User: The target is a bacterial anti-sigma factor antagonist: MVQGFSASTTHLDNGIVAVHLHGYLDAYTAPQLDEMLGSLVEQGVTRVIMDCAELEYISSAGLGVFMAHLEPLRSAGGDLKICSLNERIATIMDMLGFQHIFHITEHPDQAYAAFMQHPDRQ
The starting nanobody, numbered sequentially, is: EVQLVESGGGLVQPGGSLRLSCAASGFTSSILAMAWFRQAPGKEREFVAESLGSGETFYGASVVGRFTMSRDDSKNTVYLQMNSLRAEDTAVYYCAADGPFSGGFGPEYWGQGTLVTVSS

Predicted complex (target, then binder):
Amino acid sequence: MVQGFSASTTHLDNGIVAVHLHGYLDAYTAPQLDEMLGSLVEQGVTRVIMDCAELEYISSAGLGVFMAHLEPLRSAGGDLKICSLNERIATIMDMLGFQHIFHITEHPDQAYAAFMQHPDRQ
Amino acid sequence: EVQLVESGGGLVQPGGSLRLSCAASGFTSSILAMAWFRQAPGKEREFVAESLGSGETFYGASVVGRFTMSRDDSKNTVYLQMNSLRAEDTAVYYCAADGPFSGGFGPEYWGQGTLVTVSS
């Protein structure tokens, strides 16, 4: 089943990259995001904001991509922060206990500020 | 083998109702969610409804108030009651299941779809 998914990046000050997710993140589309995040890591990016404002749907496969990249980013001195979840996705995150694993904010400005006020391992 | 089989599609007039069924078999562990999607010709697939393992149900904005999703766990079946149907509801309706979280790319299961045509 072909799904509409896209992701774009905004390079912010202080080496922070916002990844803007759009559409449906599932088993067919998750590899696109996985490759993008891997490329950012190869470019030396360690501070990522996953902006979910336009993300309409996520499956367990999509959530797996977030998890797979979290520890590598943290080990490199950064983090993967998540923001702007819709109600359905926030409920799924709560069901899985992901609020205890990821730093989740309501708006990307809050995620950016968190990098500036309490830097994770640089 | 995991299988999802949709049924209940057909031709219906605007304002009418249909009930879709999706029978699931072959699962060996609990699932995160069961969902309905639809795809009209020439359009991208659209989320319609989802029932989470926790019991919560969510609807797409275009169908909220008109469609009701329910499940019968004893039969491993989910239903989509579609009321007040409109021409724009014409689509192939797909049942989907999201399996247990695996810490990576987990399997998703899809039925073959059932066609709903809303036309006078």

Expert: All structures and binding effects here are computed predictions, not experimental findings.

User: Could F101L+G106L give the binder a tighter hold on the target?

Expert: No, a far looser hold is predicted. In CDR3, F101 rests against target S60 and F98, while G106 grazes target S60 and A61. The mutant has no reliable placement, so its contacts are unknown.

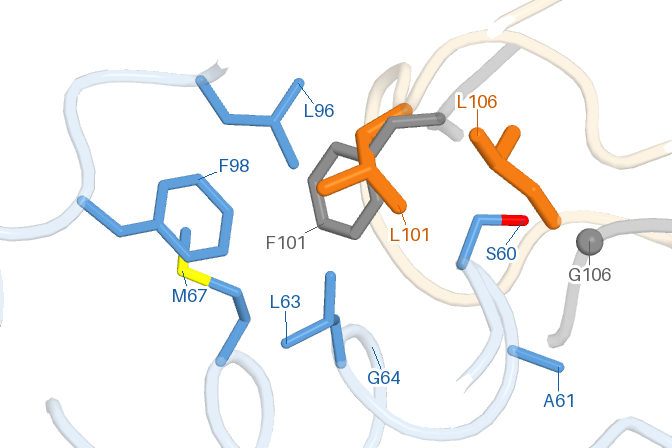
F101L+G106L is shown near target S60, A61 and F98, with old side chains gray, new ones orange and target residues blue. These views use one predicted model apiece and draw its polar contacts as dashes; a bond that most other predictions lack is treated as absent in the text.

User: Is L52F+E56N+G104S a stronger or weaker binder than the reference, our starting design?

Expert: Weaker, by prediction. In CDR2, L52 lies against target T91, I92 and M95; F52 loses T91, perhaps because the ring fits this helix less well. N56 and S104 offer little contact, and packing on target E87 disappears elsewhere.

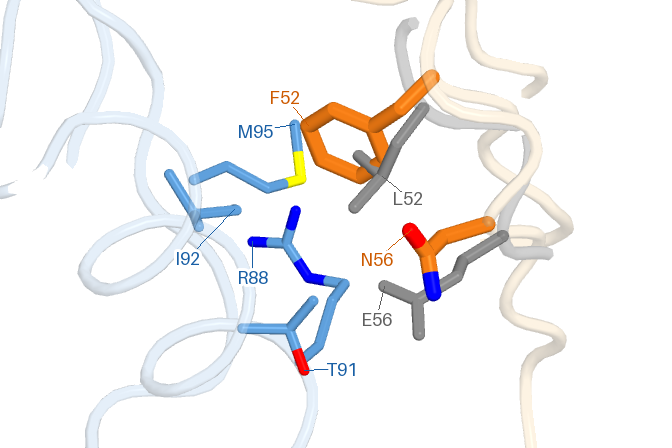
L52F+E56N is shown beside target T91, I92 and M95.

User: Say what E50Q+E56R+F101I does to the interaction.

Expert: It is predicted to loosen it greatly. Neutral Q50 still touches target R88 but loses E50's salt bridge, and I101 gives up the packing on target F98. R56 gains a salt bridge to target E87 and a hydrogen bond to T91, apparently too little compensation.

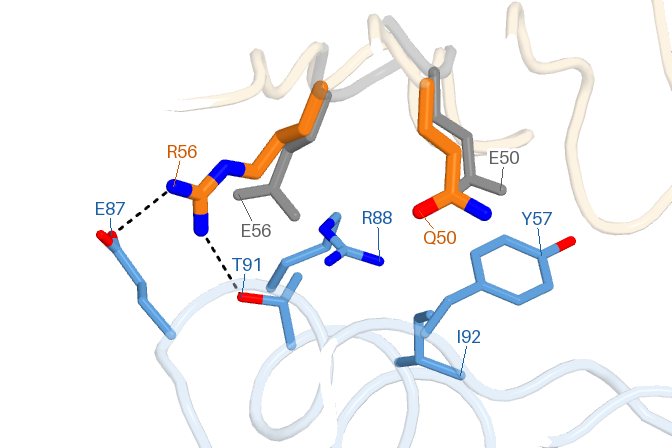
E50Q+E56R is shown with target E87, R88 and T91.

User: Would L52I+F101L+G106A bind any differently from the reference?

Expert: Yes, it is expected to bind far more weakly. It alters both L52's contact with the target helix and F101's with target F98. No dependable complex emerges to show which matters more.

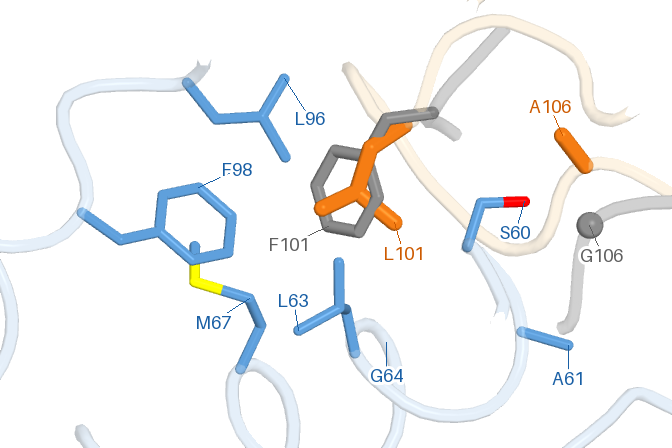
F101L+G106A is shown near target S60, A61 and F98.

User: Is L52G+S54G+F105I predicted to be the better binder?

Expert: No, predicted far worse, with no settled binding position. L52 and S54 both touch target M95, and F105 touches target V65. Glycines remove side chains and add flexibility, which may undermine CDR2's packing.

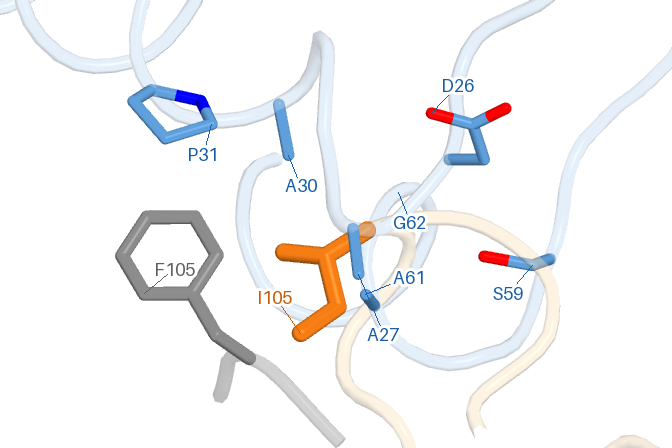
F105I is overlaid on the reference pose near target D26, A27 and A61.

User: Could A33G+S54N give a tighter hold?

Expert: Yes, a tighter hold is predicted, and this becomes the reference. Binder position 33 has no steady contact before or after, and N54 keeps S54's packing on target M95. Binder E56 gains a hydrogen bond to target T91, so the benefit may be indirect.

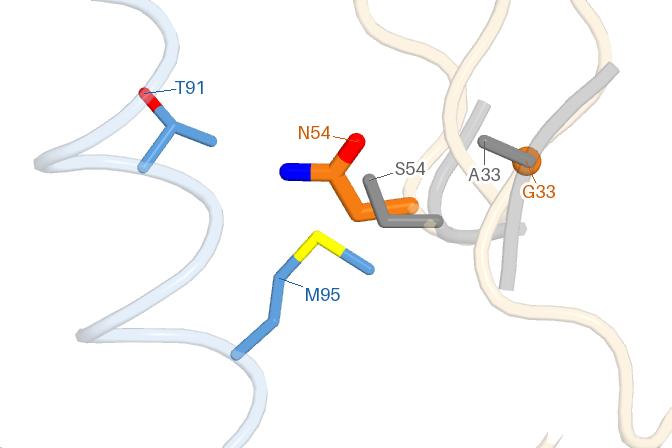
A33G+S54N is shown with target T91 and M95.

User: Is F58V+D98S+F101I stronger or weaker than this reference?

Expert: Much weaker in the prediction, and it cannot be placed reliably. F58 covers target E87, R88 and T91, D98 hydrogen-bonds to target S60, and F101 now touches target L96. Smaller side chains may fall short of these partners.

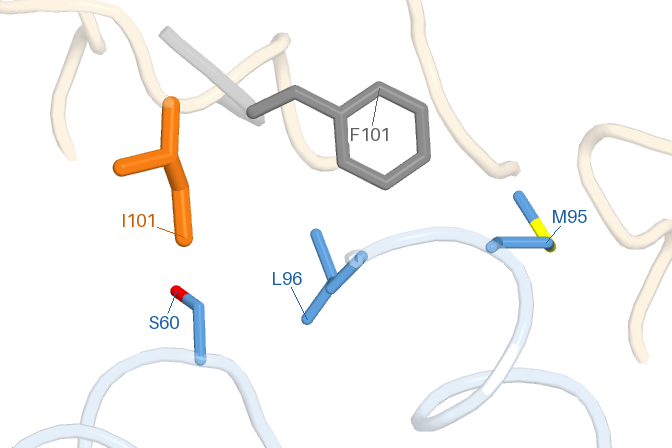
F101I is overlaid on the reference pose near target S60, M95 and L96.

User: What does L32A+F101V do to the interaction?

Expert: It loosens the modelled interaction sharply, leaving no credible arrangement. L32 in CDR1 meets target I92 and L96, and F101 also meets L96. Trimming both plausibly uncovers this hydrophobic patch.

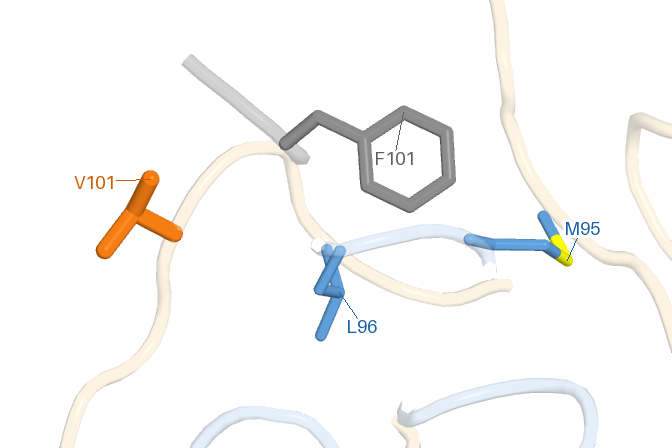
F101V is overlaid on the reference pose beside target M95 and L96.

User: Would L32F+E56M+F58V bind any differently?

Expert: Yes, far more weakly by prediction, with the new contacts unresolved. Methionine cannot reproduce E56's hydrogen bond to target T91, valine lacks F58's broad face, and F32 may crowd target I92 and L96.

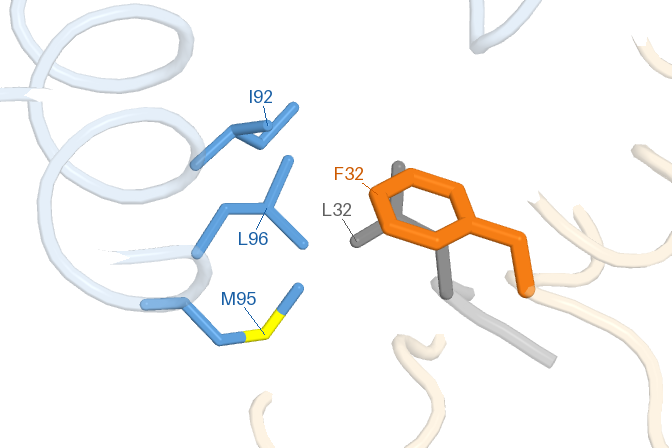
L32F is shown with target I92, M95 and L96.

User: Is L52I+G53H+G106R predicted to be better?

Expert: No, predicted much worse, without a trustworthy pose. G53 just brushes target M95, and G106 target S60. Bulky replacements might clash or strain the loops, while isoleucine changes the shape L52 presents to the target helix.

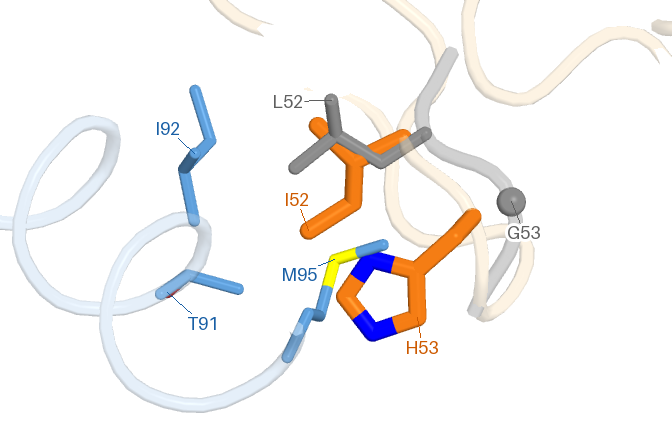
L52I+G53H is overlaid on the reference pose beside target T91, I92 and M95.

User: Could G53S+D98E+F101W tighten the hold?

Expert: No, a looser hold is expected. W101 trades target L96 for broad packing on S60, L63, G64, M67 and F98, while S53 stays marginal. The longer E98 keeps D98's hydrogen bond to the target S60 backbone and gains one to Y57, but loses the one to S60's side chain. Binder L32, E56 and F105 also lose contacts, so tryptophan's wider reach does not ensure a gain.

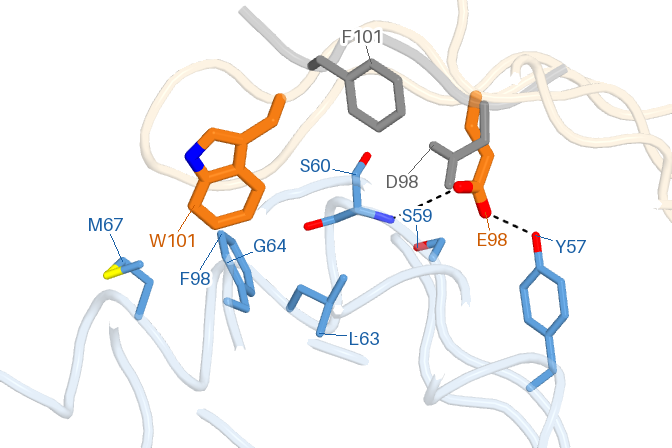
D98E+F101W is shown with target Y57, S60, M67 and F98.

User: Is L52I+F58T stronger or weaker than the reference?

Expert: Far weaker, as computed, with no convincing complex. L52 and F58 together cover the target helix from E87 to M95. Side chains that branch close to the backbone may fit that surface poorly.

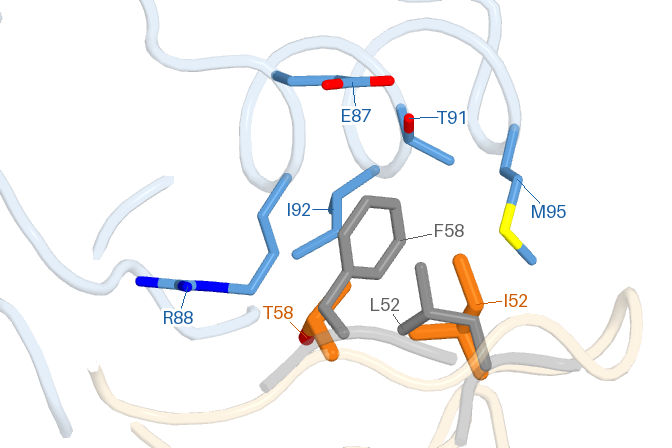
L52I+F58T is shown along target E87, R88, T91, I92 and M95.

User: Say what E56M+F58M+G106T does to the interaction.

Expert: It is predicted to loosen it severely, and the binding position becomes uncertain. The mutant removes E56's hydrogen-bonding group at target T91 and F58's ring at target R88, and adds bulk near target S60. Any of these could contribute.

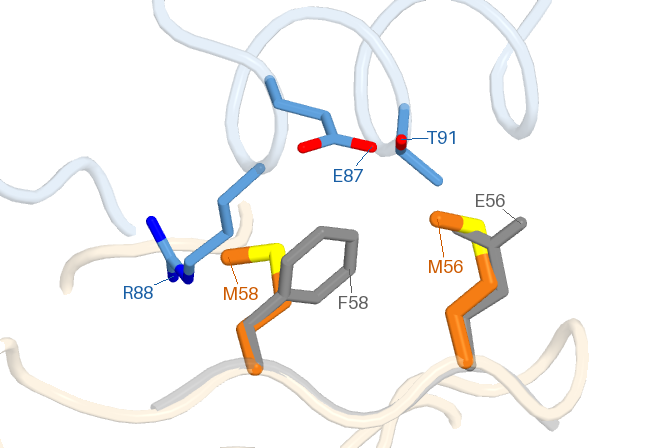
E56M+F58M is overlaid on the reference pose near target E87, R88 and T91.

User: Would E56K+G99M+P100V bind any differently?

Expert: Yes, more strongly by prediction, making it the new reference. G99 and P100 have no steady contacts, whereas M99 makes a backbone hydrogen bond to target S60 and V100 brushes target L96. K56 loses the hydrogen bond to target T91, and binder L32, F101 and F105 shed some packing. Replacing glycine and proline may reshape CDR3 favorably, though no mutation is isolated.

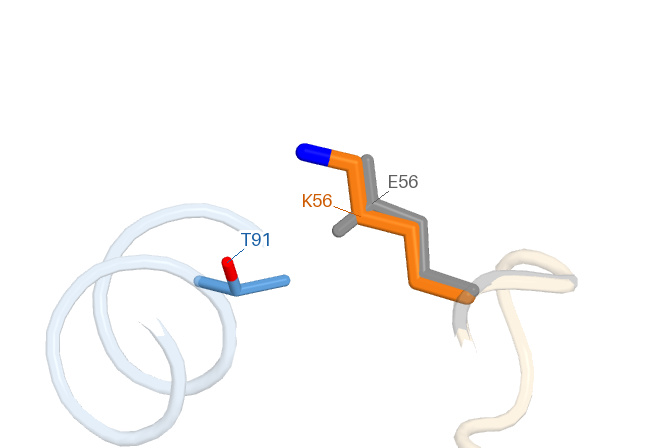
E56K is shown beside target T91.

User: Is F58W+F105A+G106N predicted to be the better binder?

Expert: No, predicted far worse. F105 now nestles against target S60, G64, M67 and F98, and A105 loses all of that. W58 keeps target E87 and R88 but loses T91. New packing by binder N106 and F101 apparently cannot make up the difference.

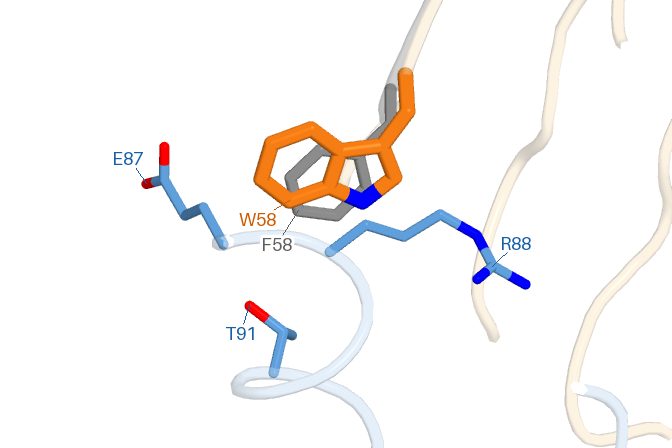
F58W is shown with target E87, R88 and T91.

User: Could S29D+G53S+T57I give a tighter hold?

Expert: Yes, the predicted hold is tighter, and this becomes the reference. Binder positions 29 and 57 make no steady contact before or after, and S53, like G53, only grazes target M95. The contacts do not explain the gain.

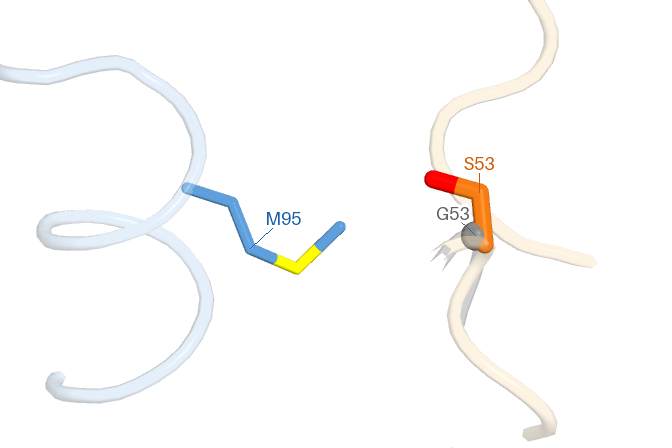
G53S is shown beside target M95.

User: Is L32M+F58R+V100A stronger or weaker than that reference?

Expert: It is predicted to be much weaker, with no reliable placement. L32 rests on target M95 and L96, while V100 makes only light contact. Replacing F58 with arginine puts a positive charge near target R88, which may repel it.

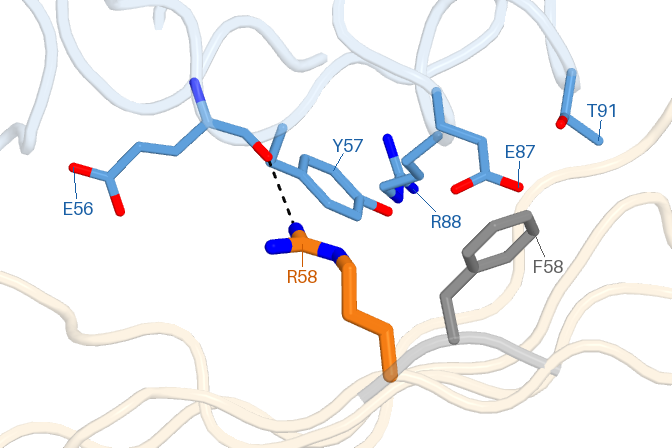
F58R is shown with target E87, R88 and T91.

User: Which design comes out best, and what does this target want?

Expert: The best carries S29D+A33G+G53S+S54N+E56K+T57I+G99M+P100V and is predicted to bind far better than the start, with a confidently modelled interface: EVQLVESGGGLVQPGGSLRLSCAASGFTDSILGMAWFRQAPGKEREFVAESLSNGKIFYGASVVGRFTMSRDDSKNTVYLQMNSLRAEDTAVYYCAADMVFSGGFGPEYWGQGTLVTVSS

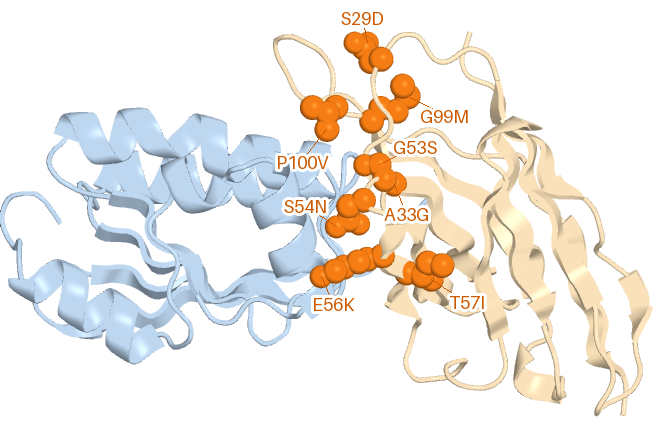
The final complex shows the target in pale blue and the binder in pale orange, with mutated side chains as orange spheres.

The predictions favor hydrophobic side chains of well-matched shape along the target's E87 to L96 stretch: binder L32 on M95 and L96, L52 on T91, I92 and M95, and aromatic F58 on E87, R88 and T91. Another ring, binder F105, covers target G64, M67 and F98.

They also favor polar anchors: acidic E50 opposite target R88, and short, acidic D98 alongside M99's backbone at target S60. Binder F37 and F47 lie against target Y24 and Y57, R45 pairs with target D26, and E108 hydrogen-bonds to target A27 and S59, though no mutant tests those positions.

The predictions argue against reshaping L32, L52, F58 or F105, neutralizing E50, replacing D98 or F101, or enlarging G106. Every mutant with such a change fares worse, while the gains come from mutations at positions with little or modest contact. Since mutations always come in groups, each single-position preference remains an inference.